Our target is ribosome-binding factor A from Gloeobacter violaceus: MKTHRPARVGELIKREVSDMLLRGQIKDPRVGAGLVSVTDVEVTGDLRQAKIFVSIFGTPEAQKLTMMALAEVTGFVRQEIGHRIRLRYTPEIAFVQDRSLERGARITRLIDEIRAEEEARAAHKEEGN

We start from this 63-residue minibinder: DKKIEEEFKEDMNFLKRIAKNIKEYRELLKERGSEEDAKRYEENFKAHLGMSVDEFLELVKQQ

Here is the predicted structure of the unmutated complex.
């Protein structure tokens, strides 16, 4: 078995944690308060620590609830990582919210603005013959 | 002026990364998920984003 680099371990962790979230394998219902996306995983050079960056779509309250739940399930998530990825040592994990709540609000407004413009164009075309 | 343009580029790059992650999620659901898992993801996505996954991916693609 070849030695894994931190970047490769990060990609493996990202895939497995994403799978856990997508398939409802984390049993805390607060995890579903917002829509969670794993955006990046940073692993230390000694492969002992991993930061799992998440972006959460939802109200600020839903974002807070989801982050609280993720913090409480790190032990379960680490255990699952150890079962799914063959490593000499399973990294300690921590969830970190990617881009502050301020960036999330800007992104939401950007999506809403783009959608509103597309809907206005579609409505205009429907009025034409 | 230039600061606003840089923030827009950063935000669009972030949206494009999110779109890439969503495509990967759909592949994971094809490989490992059930139809119920896929339906739940699509419904949850629409509830939070106000559009379907396909609509979001197309909208980001056109930017």
């Amino acid at each position: 078995m070849k030695t894994h680099r931190p970047a490769r371990v990060g990609e493996l962790i990202k895939r497995e944690v994403s799978d856990m979230l997508l398939r409802g394998q984390i049993k805390d219902p607060r995890v579903g308060a917002g829509l969670v996306s794993v955006t990046d995983v940073e692993v230390t050079g000694d492969l002992r620590q991993a930061k799992i960056f998440v972006s959460i779509f939802g109200t600020p309250e839903a974002q807070k609830l989801t982050m609280m739940a993720l913090a409480e399930v790190t032990g379960f998530v680490r255990q699952e990582i150890g079962h799914r990825i063959r490593l000499r040592y399973t990294p300690e994990i921590a969830f970190v919210q990617d881009r502050s709540l301020e960036r999330g609000a800007r992104i939401t407004r950007l999506i809403d603005e783009i959608r509103a413009e597309e809907e206005a164009r579609a409505a205009h075309k429907e009025e034409g013959n | 002026d230039k600061k606003i343009e840089e923030e827009f580029k950063e935000d669009m790059n972030f949206l494009k990364r999110i779109a890439k992650n969503i495509k990967e999620y759909r592949e994971l659901l094809k490989e490992r998920g059930s139809e119920e898992d896929a339906k739940r993801y699509e419904e949850n996505f629409k509830a939070h984003l106000g559009m379907s996954v396909d609509e979001f991916l197309e909208l980001v693609k056109q930017q």

Let's look first at the site. The target offers hydrophobic surface at L22, at the strand residues L35 and F57, and along a helix bearing I107, L110 and I111. Around these lie charged target residues, including K14, R15, E16, D19, R23, R103 and R106. The binder meets this surface with three helices.

Every structure and outcome here is a computational prediction, untested by experiment. Each candidate is made from the best design so far, which we call the template.

## Candidate 1

We begin with M12I+Y25N+R40K, which is expected to be a stronger binder. I12 rests on target L110, as the methionine does. N25 still touches target L22, but gives up the tyrosine's hydrogen bonds to target S37 and V38, and K40 drops a hydrogen bond to the target's L22 backbone. These losses don't explain the gain. All three substitutions enter the template.

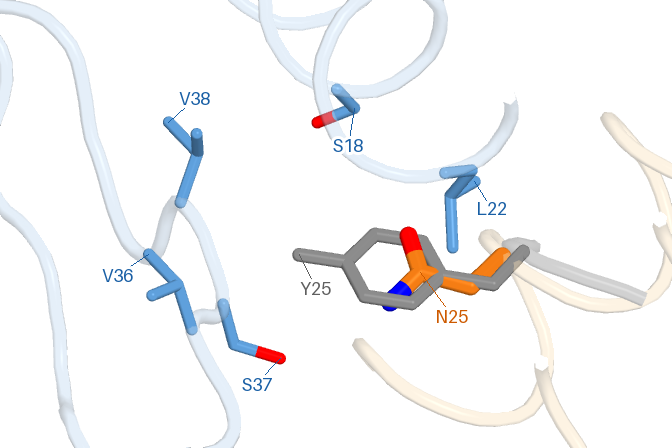
Y25N beside target S18, L22, S37 and V38, with the old side chain gray, the new one orange and target residues blue. Dashes in these pictures mark polar contacts in a single prediction; the text counts only contacts that most of the models share.

## Candidate 2

With L15F+D37Q, we expect a much weaker binder. In the template, L15 nestles against target I107, L110 and I111, while D37 touches target R23. The candidate cannot be placed reliably on the target. A phenyl ring may crowd the leucine's space, though we can't separate that from D37Q.

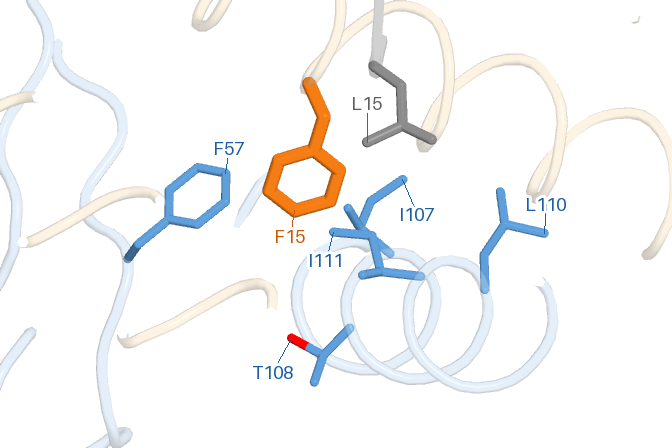
L15F, overlaid on the template's pose, near target I107, L110 and I111.

## Candidate 3

Next comes L15F+I18T+N21I+L28E, and predicted binding is far weaker. No dependable pose emerges. The template's I18 touches target F57, and its L28 touches target L22, so polar replacements plausibly weaken both hydrophobic contacts. Isoleucine also cannot reproduce N21's side-chain hydrogen bond to target K14.

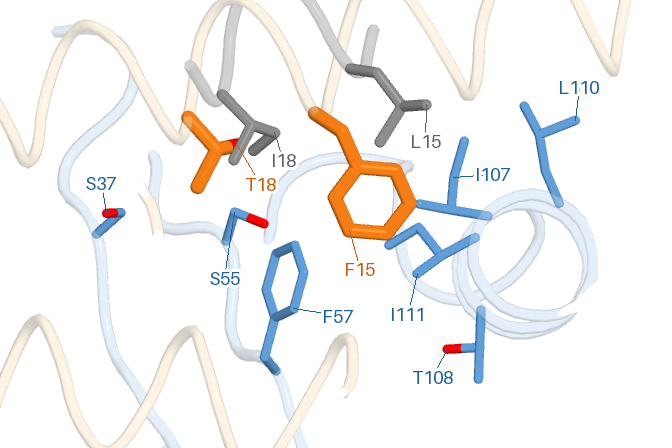
L15F and I18T, overlaid on the template's pose, near target F57, I107 and I111.

## Candidate 4

F8L+F14A+L29I+R32Y is expected to bind much more weakly. Its placement is uncertain, so we reason from the template, where R32 forms salt bridges with target E16 and D19. Tyrosine lacks the charge for those. The other substitutions reshape side chains lying against target L110, I107 and L22, and may contribute too.

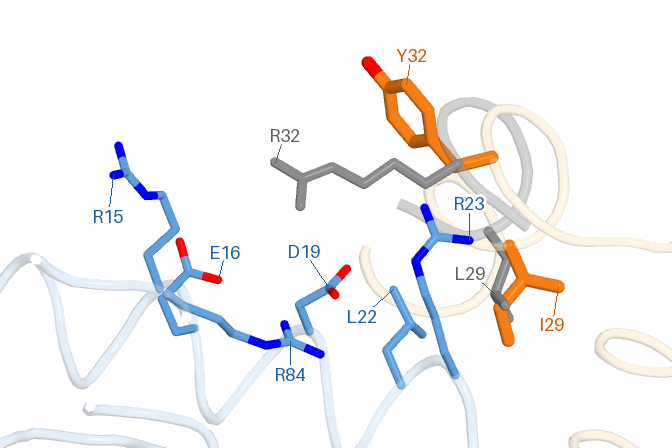
R32Y and L29I with target E16, D19, L22 and R23.

## Candidate 5

For F14A+L28I+A38I+N44K, the prediction is a stronger binder. Where N44 only grazes target L35, K44 lies against it and hydrogen-bonds to the backbone of target G32 and G34. Lysine's longer reach may be what helps. I28 keeps target R15 and L22 and trades S18 for D19. A14 lets go of target I107, and I38 makes no lasting contact. We carry all four forward.

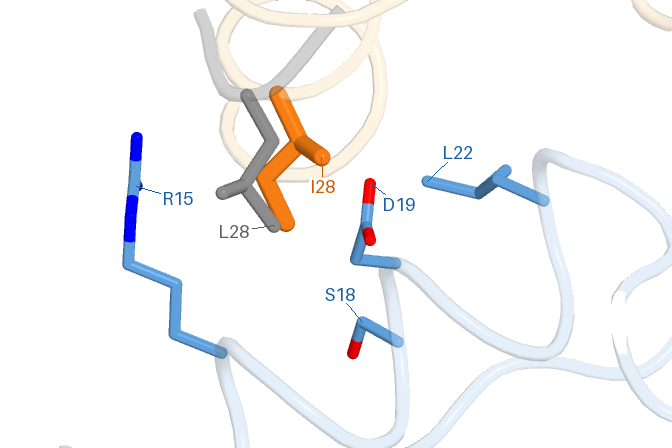
L28I among target R15, S18, D19 and L22.

## Candidate 6

Now take D11Y+N25R+H48I+M51Q, expected to be a far weaker binder. Y11 exchanges a salt bridge with target R106 for contact with target L101. R25 brings positive charge close to target R15, a plausible source of repulsion. I48 keeps the histidine's target neighbours G34, L35 and F57, and Q51 touches target I111. The template stays.

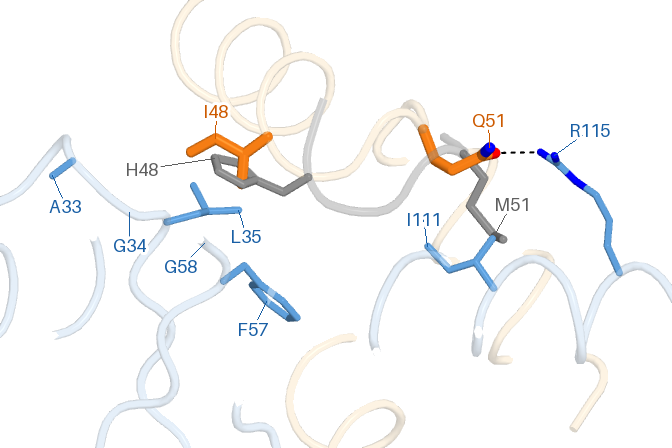
H48I and M51Q with target G34, L35, F57 and I111.

## Candidate 7

L29F+F45R sharply weakens predicted binding. F29 still meets target L22. R45 keeps target L35, reaches F57 and hydrogen-bonds to S37, but the binder shifts, losing its salt bridge to target R106 and its hydrogen bond to target K14. Perhaps a charge on this hydrophobic patch costs more than the new contacts return.

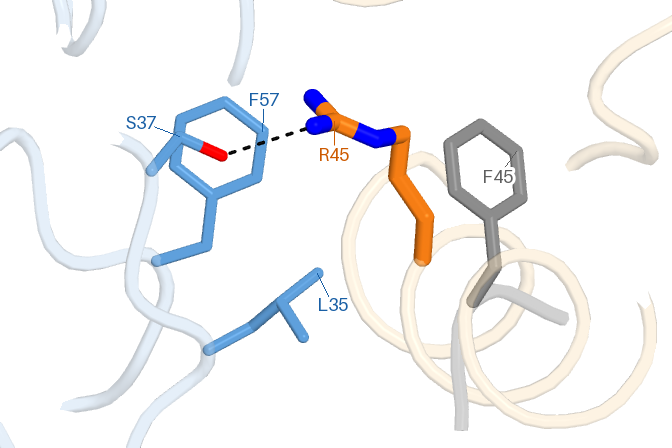
F45R beside target L35, S37 and F57.

## Candidate 8

From I18L+E24Y+E31W+K44Q we expect a much weaker binder. Replacing the glutamates removes salt bridges to target K14 and R15, and Q44 loses the lysine's hydrogen bonds to the target backbone. L18 touches more of the target as the pose moves, but that apparently cannot make up for the missing polar interactions.

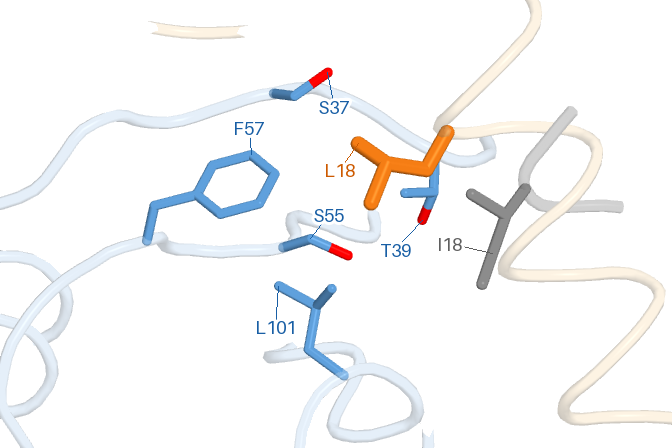
I18L near target T39, S55, F57 and L101.

## Candidate 9

E7L+L15E+I28F+L49I is modelled as a far weaker binder. F28 and I49 keep their predecessors' partners, and L7 only brushes the target. E15, however, puts a carboxylate against target G104 and I107, where shedding water is probably costly. Binder R32 also loses its salt bridge to target D19.

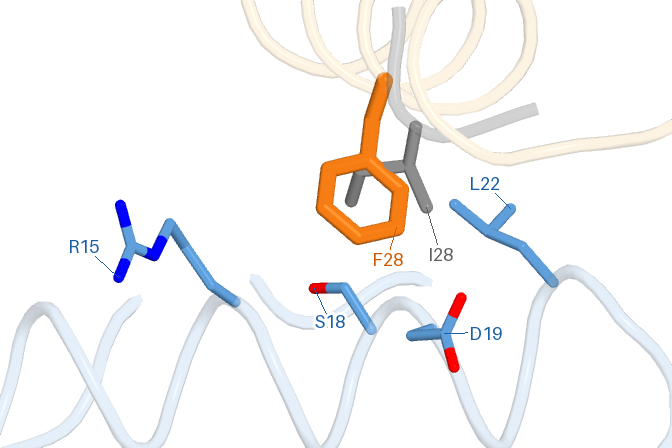
I28F with target R15, D19 and L22.

## Candidate 10

With N21E+N25F+Y41I+H48F, expected binding falls steeply. We get no trustworthy pose. In the template, Y41 spans target L22 and L35, H48 sits against target G34, L35 and F57, and N21 hydrogen-bonds to target K14. Reshaping so much of this central region may spoil the fit, but no single cause stands out.

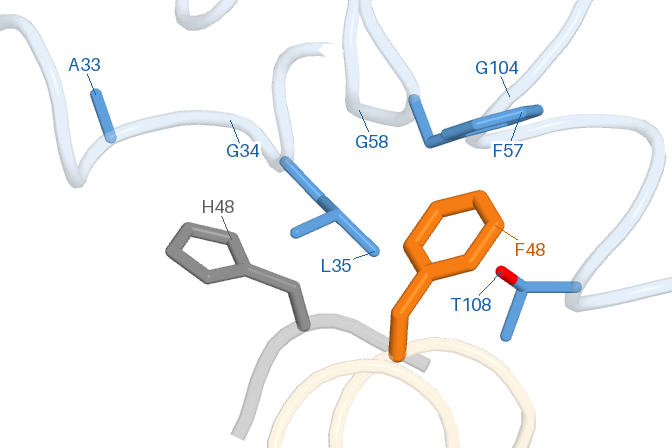
H48F near target G34, L35 and F57.

## Candidate 11

D11F+N25F+I28L+K44N should, by prediction, be a much weaker binder. Returning to N44 removes the hydrogen bonds to target G32 and G34. F11 gives up the salt bridge to target R106 and leans on R103. F25 adds target S18, while L28 loses target L22. The result fits a useful role for K44 without isolating it.

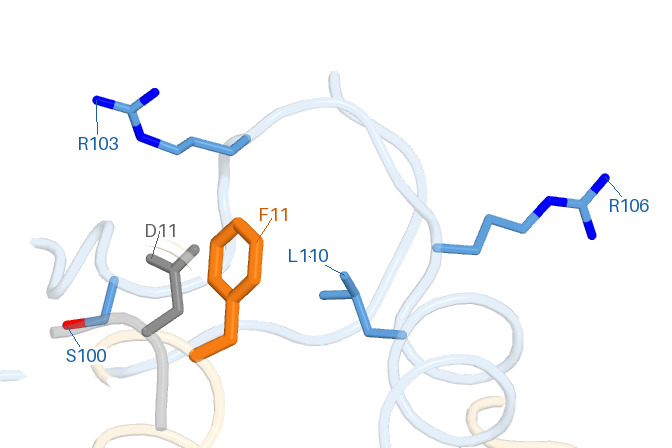
D11F beside target R103 and R106.

## Candidate 12

We turn to F8S+D11K+L29Q+E31D, again expected to bind far more weakly. K11 loses the salt bridge to target R106, and its positive charge may be unwelcome there. D31 keeps its charge but loses target R15, perhaps because aspartate is too short. Q29 sets a polar group against target L22, while position 8 has no stable contact either way.

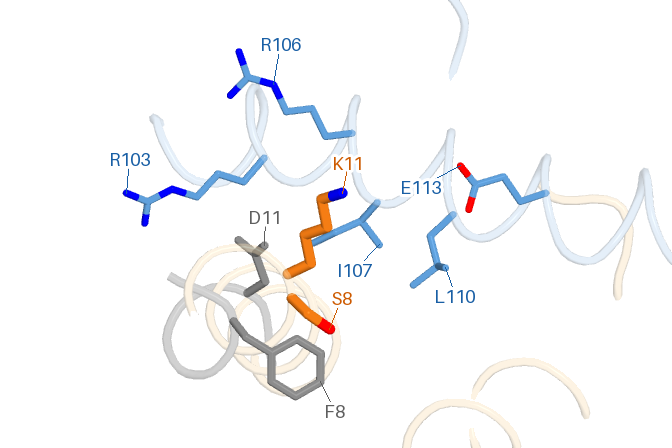
D11K and F8S near target R103, R106 and L110.

## Candidate 13

For R32H+D37T+F45W, a much weaker binder is predicted. Its position on the target is unresolved. Histidine, shorter than arginine and mostly neutral, is unlikely to sustain R32's salt bridges to target E16 and D19. Tryptophan may also be too large for F45's place on target L35.

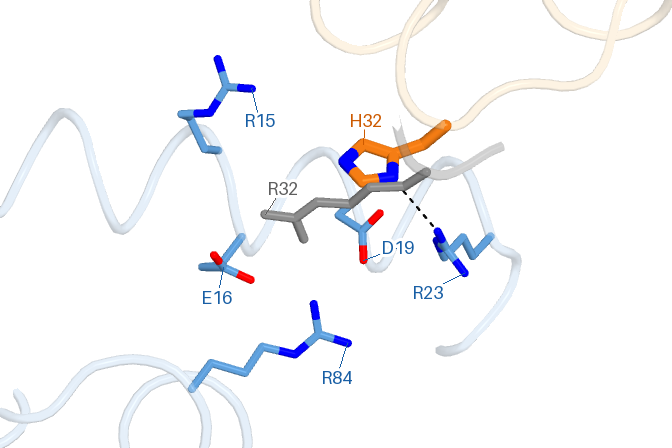
R32H with target E16, D19 and R23.

## Candidate 14

I28Y+R32N+K44I+Q63M brings a large drop in expected binding strength. There are new contacts: Y28 hydrogen-bonds to target D19, and M63 reaches target L110 and I114. But N32 loses the salt bridges to target E16 and D19, and I44 loses the hydrogen bonds to target G32 and G34. The losses seem to dominate.

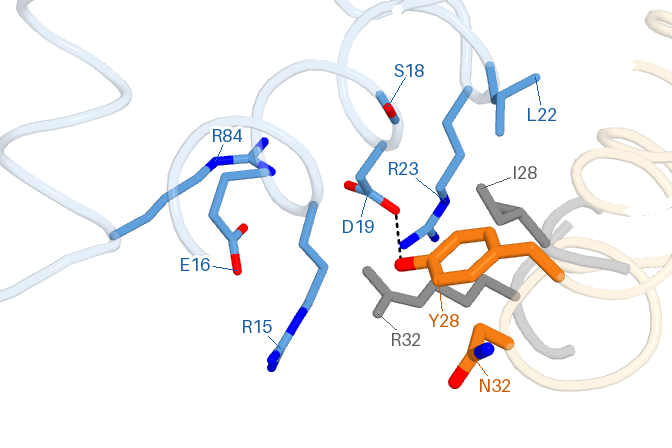
R32N and I28Y near target E16, D19, L22 and R23.

## Candidate 15

I18Y+E24D+I28L+S52D is expected to be a far weaker binder. Without a reliable pose, we can only infer why. Tyrosine may overfill I18's space against target F57 and L101, and shortening E24 may put target K14 out of reach. The template's S52 has no regular partner on the target.

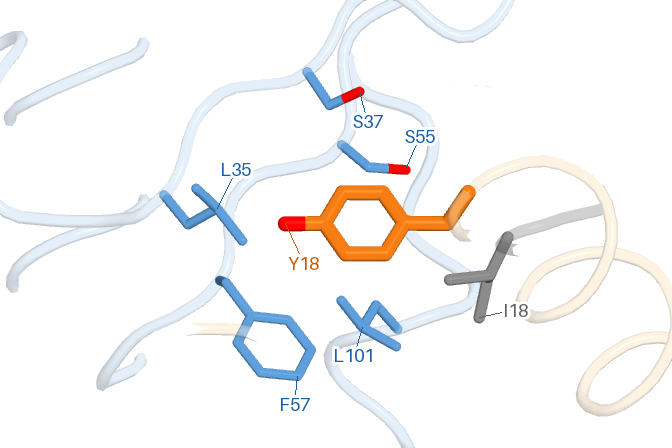
I18Y beside target F57 and L101.

## Candidate 16

Introduce L29Y+F45V, and the modelled binder is much weaker. Y29 still touches target L22, but binder I28 no longer does. V45 loses the phenylalanine's contact with target L35 and only skims F57. One side chain may be too bulky and the other too small.

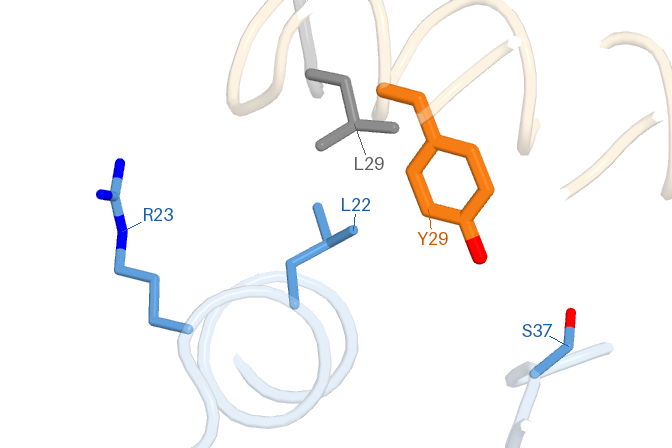
L29Y with target L22, R23 and S37.

## Candidate 17

F8K+N21H+I22V leaves expected binding about the same. H21 stays on target T39 without the hydrogen bond to K14, K8 grazes the target, and V22 loses a marginal contact with target S37. These positions appear fairly tolerant, although opposing effects could cancel. We keep the template.

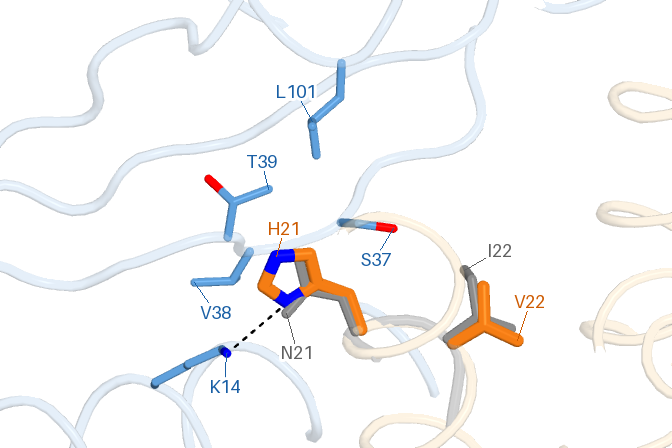
N21H and I22V near target K14, S37 and T39.

## Candidate 18

With D11L+M51I, we expect a stronger binder. L11 gives up the salt bridge to target R106 and settles against R103 and I107. I51 rests on target T108, where the methionine only brushes target I111 and R115. Closer nonpolar packing may outweigh the lost charge pair, though either substitution could be responsible. Both join the template.

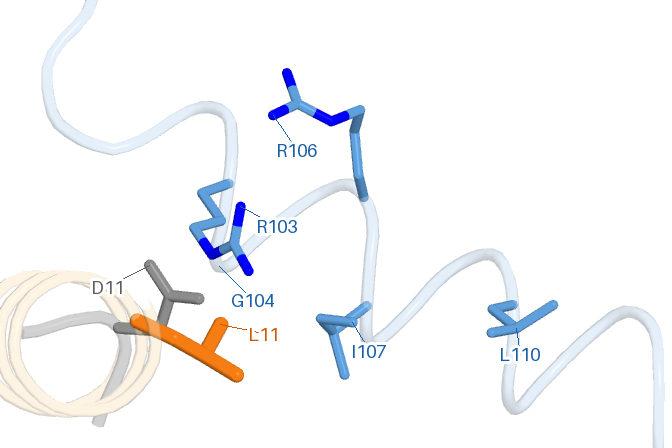
D11L among target R103, R106 and I107.

## Candidate 19

I18F+R32W is predicted to bind much more weakly. W32 still touches target E16 and D19 and keeps its backbone hydrogen bond to target R23, but it cannot form salt bridges. F18 loses target F57 and G104, and neighbouring binder R17 loses its links to target D98, S100 and L101. Either ring could be at fault, and neither is kept.

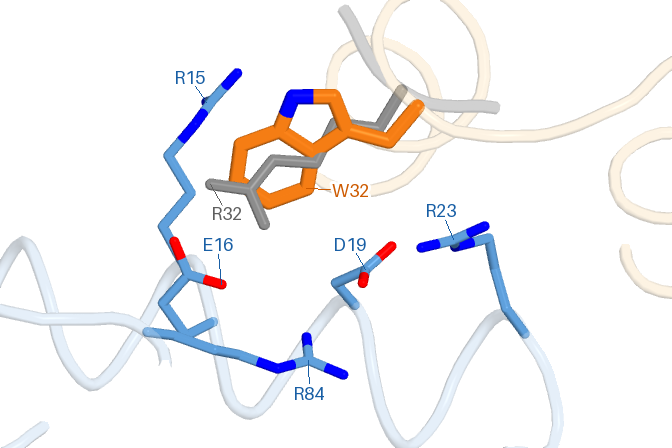
R32W with target R15, E16, D19 and R23.

## What this target wants

The best design overall is candidate 18: DKKIEEEFKELINALKRIAKNIKENREILKERGSEEDIKKYEEKFKAHLGISVDEFLELVKQQ

It carries D11L+M12I+F14A+Y25N+L28I+A38I+R40K+N44K+M51I. Its interface is predicted with confidence, and it is expected to be a far stronger binder than our starting design.

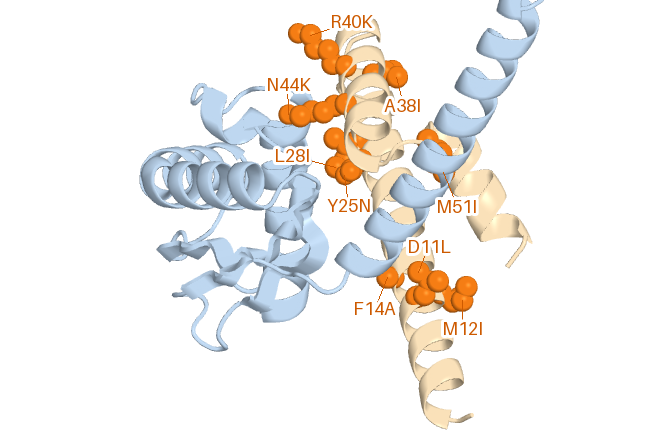
The final complex, with the target pale blue, the binder pale orange and side chains that differ from the start as orange spheres.

Because substitutions always come in groups, our lessons about single positions are inferences. The predictions favor a closely fitted hydrophobic centre. Binder I28, L29 and Y41 gather on target L22, while binder F45, H48 and L49 cover target L35 and F57. Binder I18 spans target F57 and L101. Along the target helix running through R103 and T108, they favor medium aliphatic side chains: binder L11, L15 and I51.

Around that centre, they favor long charged side chains. Binder R32 pairs with target E16 and D19, binder E24 and E31 with target K14 and R15, and binder R17 with target D98. Binder K44 reaches the target backbone at G32 and G34.

As for what to avoid, predicted binding is much weaker in every candidate that replaces binder I18, L29, R32, F45 or H48, or removes K44. The same holds for those introducing an aromatic ring at binder position 11, 15 or 28, or a bulky residue in place of the compact N25. The predictions favor side chains sized to their hydrophobic patch, bordered by charges long enough to reach their partners.